# Replacements in a minibinder against the RNA methyltransferase TrmH

The target was the group 3 RNA methyltransferase TrmH from Bacteroidota.

Target sequence: MAYDERVANRIRESLAGHLAGRSLEEKILFQGLAFMVDDKLCVCVRNDVLLCRIGPDEFEAALEKNGVEPMVMNGRTAIGYVYVSPEAYSSQDAFNWWIEKCIGFNQFAKSSKKKK

Starting minibinder: MRRELERAVEEARREVTDPEVRRFFEQLVADFRREGVPVEIQYYMTMYFLRKVRAGYSPAQLRFVLMYLSFLLITYVAGFESEEAILDLLKRN

Predicted starting complex, target first:
């Protein structure tokens, strides 16, 4: 497995306090661990880096923090997704803050359904 | 497209010299086959990686590229992004 189990446990612990009856499923995908809340990606971890789905409203403010990078490919930005390195989540308060942002957006998030 | 994909994968295998990068790349290839990722996405991801190899990226940079591609695939498989959106991000402007 290519994700840090200690970070995964921190996600589990933080999410447990915020689920409020929503479903949680963990999926191992591409050597990372994806946390699906109400069948929507909430957060995932690969190595010790988080991919946080925080939505468009928080996106620009999040990028101002050290250790936070946008998802960019060939000059195009996937708005609402940020990579969060340990520098940005090292304290317990910072870690919980990121999880709270993810869960806060999750209720408004929509799934894209793939068609064959 | 399968022929093109297989050629690209073999080229990447030959050109990657760092054992850890190679292991990570092979794992990614096995994973996207297992998950049934469309051949076109597999091809453009492999070509994206191969271009970075040819550009002289260090082993550490290449591991980051592979991690980034892994996250992109997670957004696709988890149903967040359409095939078209993923291809748009992977293709050159």
């Amino acid at each position: 497995m290519a994700y840090d189990e200690r970070v995964a446990n921190r996600i589990r612990e933080s999410l447990a306090g915020h689920l409020a009856g929503r479903s949680l499923e963990e999926k191992i995908l591409f050597q990372g661990l994806a946390f699906m809340v109400d069948d929507k990606l909430c957060v995932c971890v690969r190595n010790d880096v988080l991919l946080c789905r925080i939505g468009p409203d928080e996106f620009e403010a999040a990028l101002e923090k050290n250790g936070v990078e946008p998802m960019v490919m060939n000059g195009r930005t996937a708005i609402g997704y940020v990579y969060v390195s340990p520098e940005a989540y090292s304290s317990q308060d910072a870690f919980n803050w990121w999880i709270e942002k993810c869960i806060g957006f999750n209720q408004f998030a929509k799934s894209s359904k793939k068609k064959k | 497209m399968r022929r093109e994909l297989e050629r690209a994968v073999e080229e990447a295998r030959r050109e990657v010299t760092d054992p850890e990068v190679r292991r990570f790349f092979e794992q990614l290839v096995a994973d996207f086959r297992r998950e049934g990722v469309p051949v076109e996405i597999q091809y453009y991801m492999t070509m994206y990686f191969l271009r970075k190899v040819r550009a002289g990226y260090s082993p550490a940079q290449l591991r980051f590229v592979l991690m980034y591609l892994s996250f992109l695939l997670i957004t696709y498989v988890a149903g967040f992004e359409s095939e078209e959106a993923i291809l748009d991000l992977l293709k050159r402007n």

All structures and binding changes here were computed predictions, not measurements.

## F24K/V77N

F24K/V77N was predicted to make the binder far less potent than the starting design. Binder Phe24 had rested on target Arg46, and Val77 on target Leu29 and Phe30. The mutant could not be placed reliably. Lysine beside arginine and an amide on a hydrophobic patch were both plausible culprits.

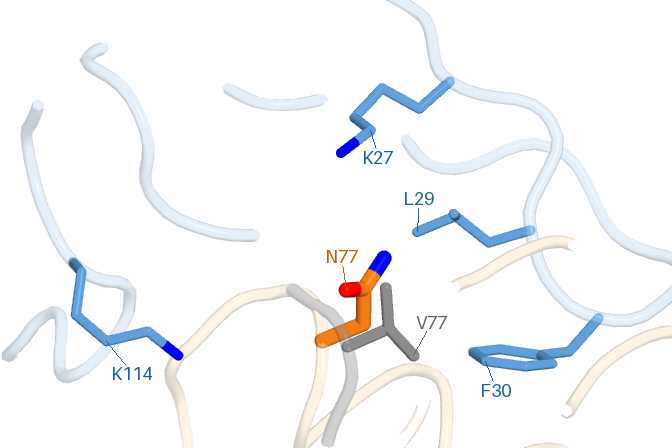
V77N with target Leu29 and Phe30, showing the old side chain in gray, the new in orange and target residues in blue. Each close-up shows one of several predicted models, with close polar atoms joined by dashes; the description keeps to bonds found in a majority of the models.

## F71V/E81K

With F71V/E81K, the binder was expected to bind far less avidly than the start, and its pose was uncertain. Binder Phe71 had lain across the target's strands, touching Cys44, Val45, Arg46, Val49, Leu51 and Tyr83, whereas binder Glu81 was peripheral. Valine probably could not fill the ring's space, though the charge reversal may also have contributed.

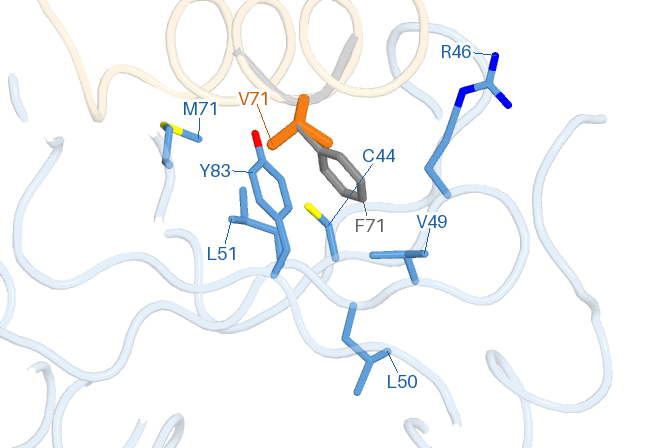
F71V, laid onto the earlier pose, with target Cys44, Arg46, Val49, Leu51 and Tyr83.

## L28Y/Y48T

In silico, the L28Y/Y48T mutant's affinity was about level with the start's. Binder Leu28 had only grazed target Phe30, and tyrosine found no steady partner. On helix 3, Thr48 kept Tyr48's contact with target Met73 but not Asn74, suggesting that the ring was dispensable.

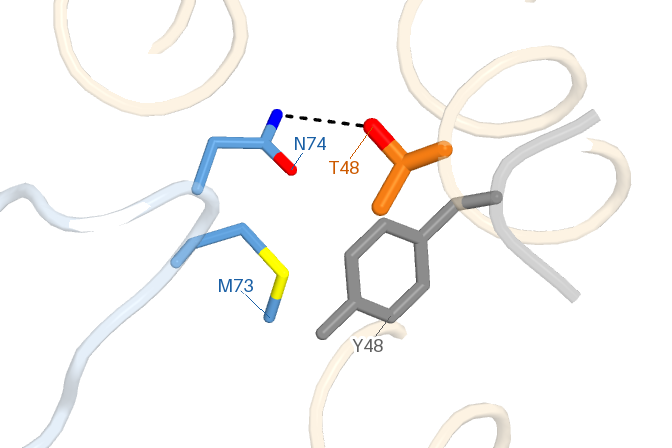
Y48T with target Met73 and Asn74.

## D31S/F80W

The predicted effect of D31S/F80W was severely detrimental relative to the start, with no trustworthy pose. Binder Asp31 had touched target Phe30, while loop residue Phe80 had sat against target Lys40, Leu41, Arg53 and Tyr81. Tryptophan may have been too bulky there, but the replacements were not separated.

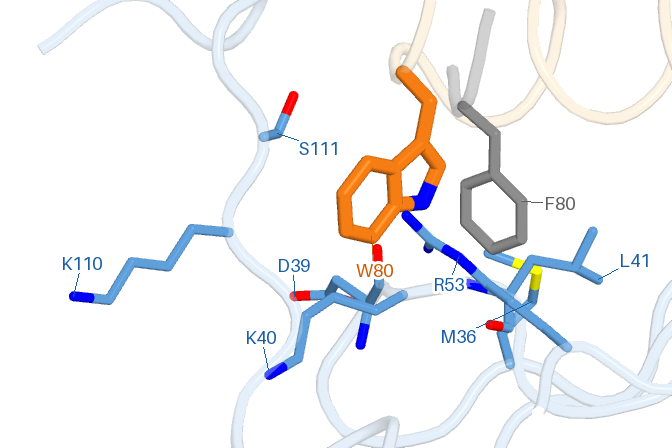
F80W with target Lys40, Leu41 and Arg53.

## Y76W/G79E

For modelled binding, Y76W/G79E was a setback from the start, and the binder's placement became doubtful. Binder Tyr76 had made no steady contact, but Gly79, ending helix 4, had formed a backbone hydrogen bond with target Ser112. A side chain might have disturbed that close approach.

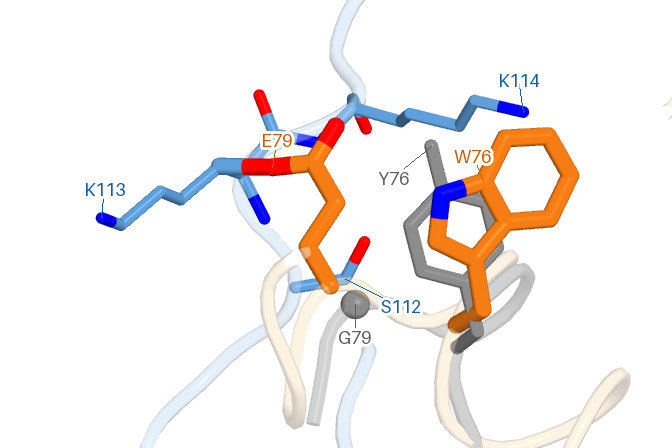
G79E and Y76W with target Ser112, Lys113 and Lys114.

## E35M/F71Y

The E35M/F71Y mutant was expected to bind much more weakly than the start and gave no dependable complex. Binder Glu35 had leaned on target Phe30. Tyr71 may have forced a hydroxyl into a largely hydrophobic site, although Met35 could have shared the blame.

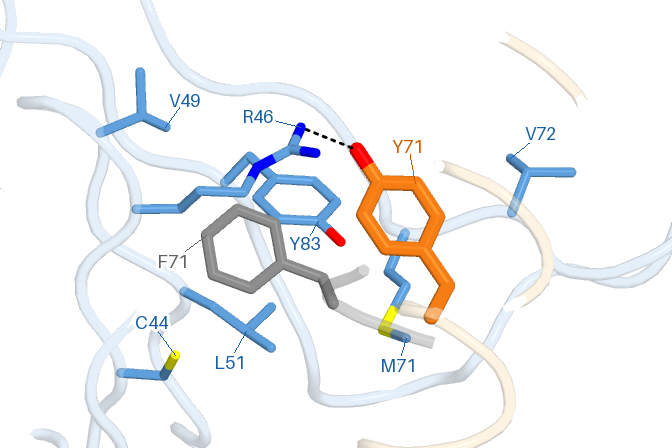
F71Y with target Cys44, Val49, Leu51 and Tyr83.

## F80I/L90S

F80I/L90S left predicted potency near that of the start. Binder Ile80 still touched target Leu41, Arg53 and Tyr81, but not Lys40 or Ser112. Binder Ser90 gave up leucine's contacts with target Met73 and Asn74. New hydrogen bonds to target Phe30 and Gln31 may have compensated.

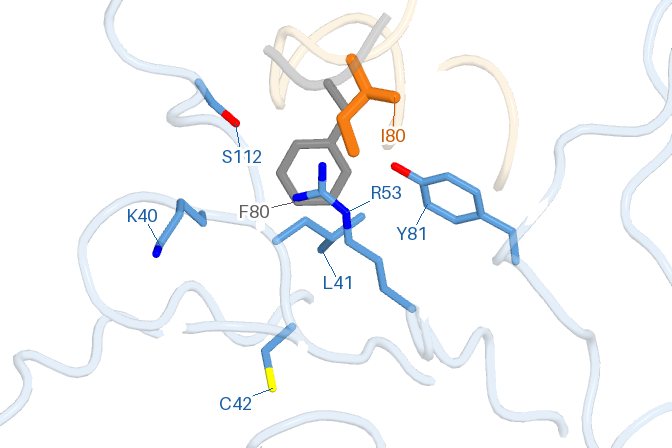
F80I with target Leu41, Arg53 and Tyr81.

## S70A/F80G

With S70A/F80G, the binder was predicted to bind far more avidly than the start, and it became the best design so far. Binder Ala70, like serine, only brushed target Phe30 and Arg46. Binder Gly80 traded the ring's packing and the bond to target Ser112 for a backbone hydrogen bond to target Tyr81, while binder Thr75 reached target Leu41. Removing the ring perhaps let the end of helix 4 settle better, despite binder Tyr68 losing target Met71 and Val72.

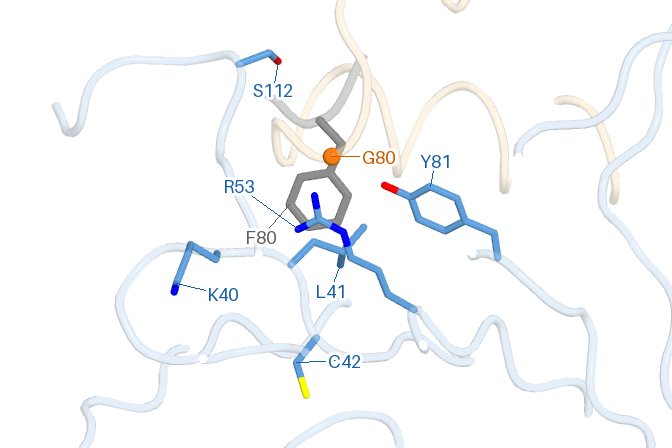
F80G with target Leu41, Arg53, Tyr81 and Ser112.

## L28I/A78Y

Computed affinity fell sharply when L28I/A78Y was added to the S70A/F80G design. Binder Ile28 met target Phe30. Binder Tyr78 kept alanine's partners, target Met36 and Leu41, and added Lys27, Leu29 and Lys114. However, binder Phe71 lost target Val49 and binder Ile74 lost target Leu29, so the larger residue may have wedged helix 4 out of position.

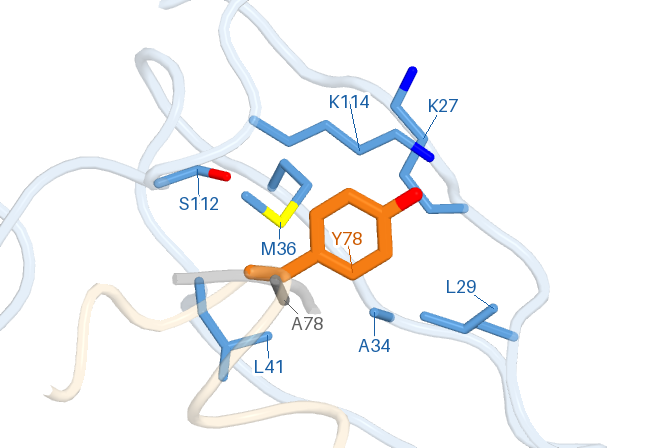
A78Y with target Lys27, Leu29, Met36, Leu41 and Lys114.

## F64R/Y68E

The modelled effect of F64R/Y68E was favorable, and both replacements joined the best design so far. Binder Phe64 had lacked a steady partner, whereas Arg64 formed a salt bridge with target Glu69. Binder Glu68 lay against target Tyr83, as tyrosine had. The new charge pair was a likely contributor, though it was not tested alone. Farther along the helix, Gly79 gained a backbone hydrogen bond to target Arg53.

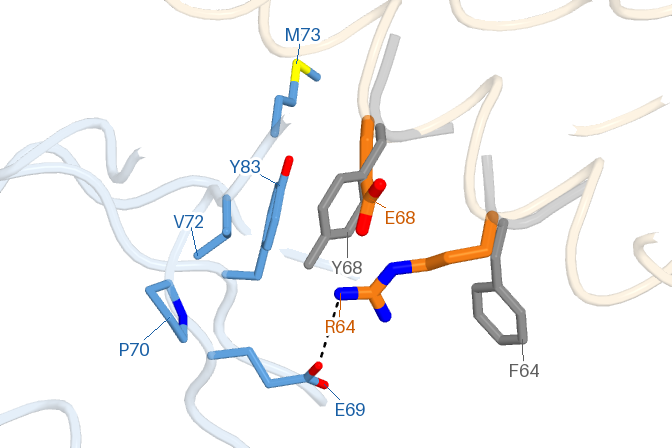
F64R and Y68E with target Glu69 and Tyr83.

## D88Y/R92P

As far as predicted binding went, adding D88Y/R92P to that design was neutral, and it was not kept. Binder Tyr88 retained the backbone hydrogen bond to target Arg76, which needs no particular side chain, and added packing against it. Binder Pro92, like arginine, merely skimmed the target.

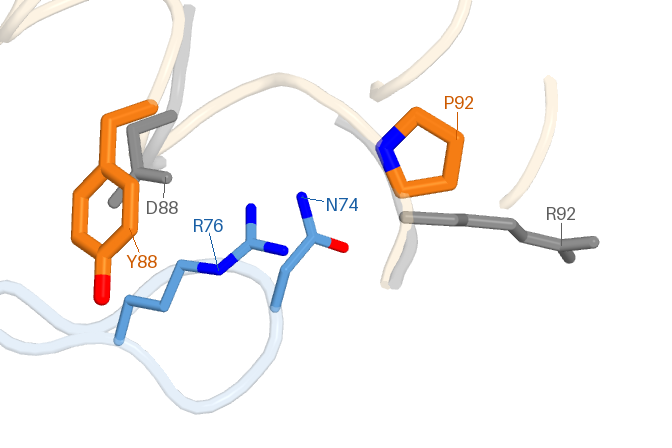
D88Y and R92P with target Asn74 and Arg76.

## F24E/F32A

The F24E/F32A mutant was expected to bind more strongly than the best design so far, and took its place. On helix 2, Phe24 had touched target Arg46, whereas Glu24 met target Met1. Binder position 32 stayed at the fringe of target Phe30. An acid might have suited the nearby arginine, but no salt bridge appeared, and the contacts did not explain the gain.

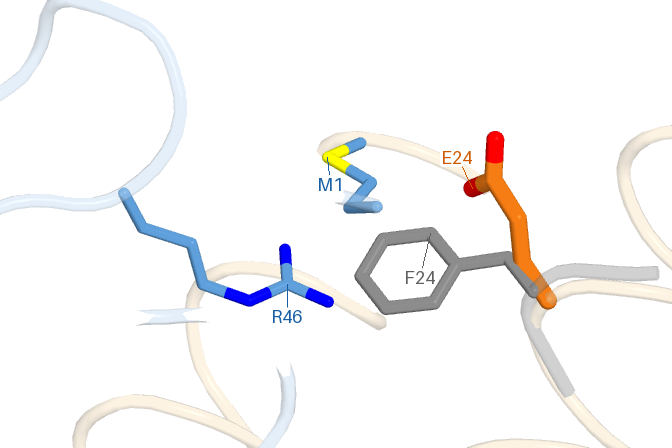
F24E with target Met1 and Arg46.

## A70S/D88E

In the prediction, A70S/D88E left the binder about as potent as the new best design. Binder Ser70 kept alanine's packing against target Arg46 and added hydrogen bonds to that residue and the target's Phe30 backbone. These perhaps only repaid the cost of removing water from the hydroxyl. Binder Glu88 preserved the backbone bond to target Arg76.

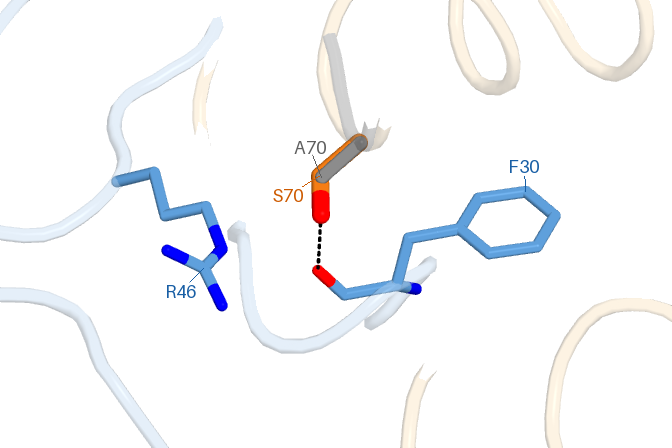
A70S with target Phe30 and Arg46.

## M67Y/L89W

With M67Y/L89W, modelled binding was far less avid than for the best design so far. Binder Tyr67 kept methionine's contact with target Val49 but lost Tyr83. On helix 5, Trp89 spread beyond target Arg76 onto Met73 and Ala78. Binder Phe71 meanwhile lost target Val45 and Val49, suggesting that added bulk had unseated the central ring.

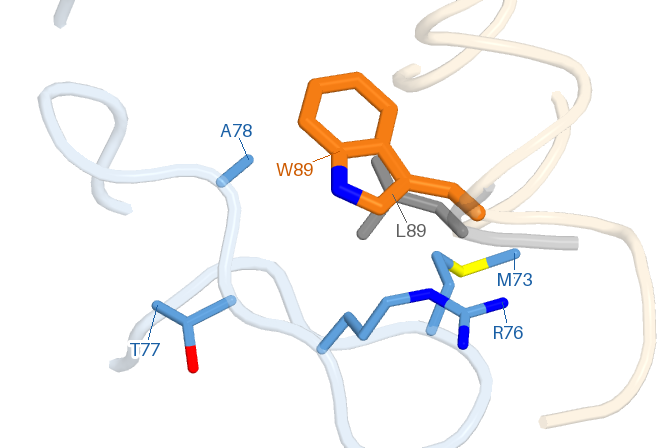
L89W with target Met73, Arg76 and Ala78.

## T17S/A70S

The computed affinity of T17S/A70S roughly matched the best design so far. Binder loop position 17 made no steady contact before or after, and Ser70 again hydrogen-bonded to target Phe30 and Arg46. Restoring serine had twice made little difference, which pointed to F80G as the likelier source of the S70A/F80G gain.

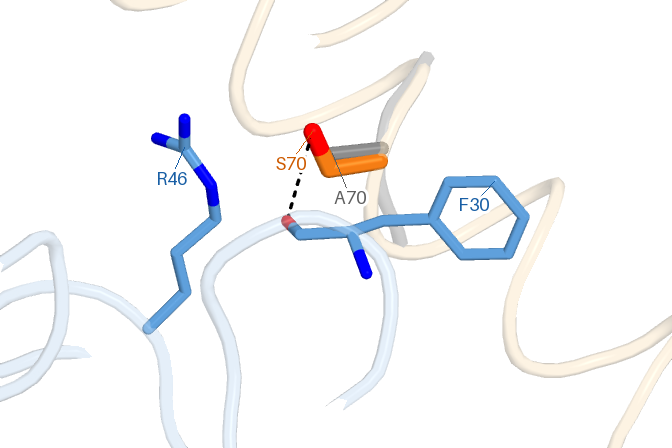
A70S beside target Phe30 and Arg46.

## G79A/L89F

The predicted effect of G79A/L89F on the best design so far was detrimental. Binder Ala79 touched target Leu41 but lost glycine's backbone bond to target Arg53. Binder Phe89 shifted from target Asn74 and Arg76 to Val72 and Met73, and binder Asp88 lost its bond to target Arg76. The new packing apparently did not make up for the lost hydrogen bonds.

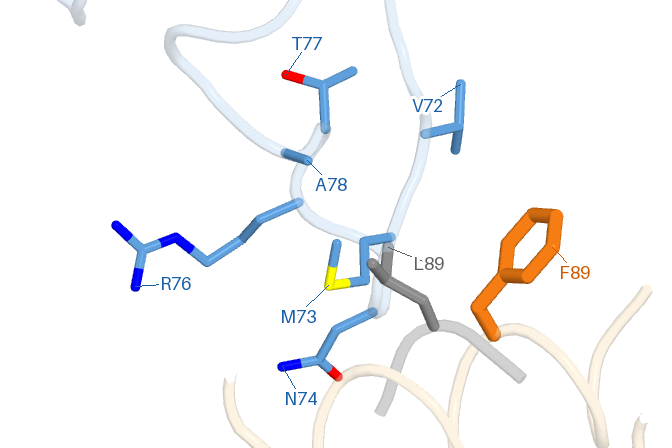
L89F with target Val72, Met73, Asn74 and Arg76.

## L72I/L73W

For modelled binding, L72I/L73W was far worse than the best design so far. Binder Ile72 kept target Met73 and added Met71, while binder Trp73 stayed on target Phe30, as leucine had. Crowding by tryptophan was conceivable, but the contacts left the drop unexplained.

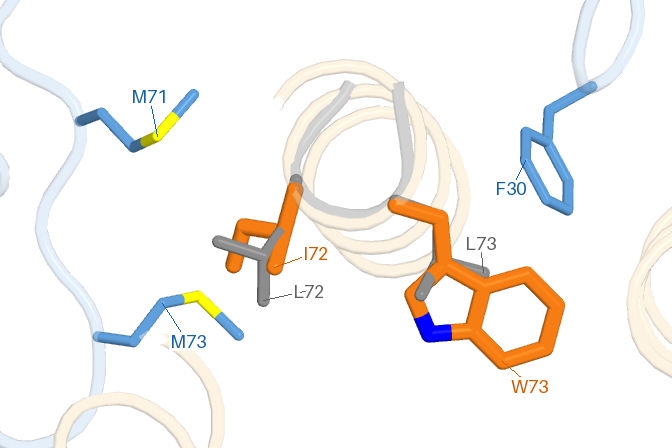
L72I and L73W with target Phe30, Met71 and Met73.

## The design carrying F24E/F32A/F64R/Y68E/S70A/F80G

The best design overall combined S70A/F80G, F64R/Y68E and F24E/F32A. It was predicted to bind far better than the start, with a confidently modelled interface.

Final sequence: MRRELERAVEEARREVTDPEVRREFEQLVADARREGVPVEIQYYMTMYFLRKVRAGYSPAQLRRVLMELAFLLITYVAGGESEEAILDLLKRN

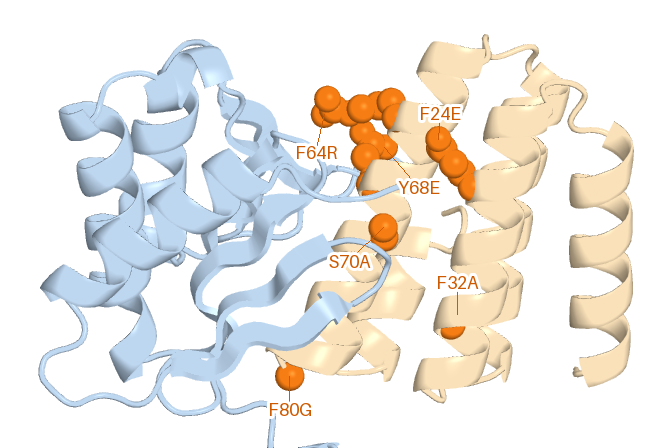
The final complex, with the target pale blue, the binder pale orange and side chains differing from the start as orange spheres.

## What the predictions favored

Binder helix 4 carried the interface. The predictions favored phenylalanine at 71 against the target's strands, since mutants containing valine or tyrosine there fared far worse. Aliphatic Leu73, Ile74 and Val77 gathered around target Phe30, and small Ala78 fitted against target Met36 and Leu41. Glycine was preferred at binder positions 79 and 80, and leucine at 89, where the backbone of residues 88 to 91 hydrogen-bonded to target Asn74 and Arg76.

At the edges, the favored binder had Arg64 facing target Glu69, glutamates at 24 and 68, and alanine at 32. Binder position 70 accepted alanine or serine, and 48 and 88 also tolerated change.

Because replacements came in pairs, these single-position preferences remained inferences. The predictions argued against a polar residue at binder position 77, a side chain at 79, and larger aromatics at 67, 73, 78, 80 or 89, even where those touched more of the target.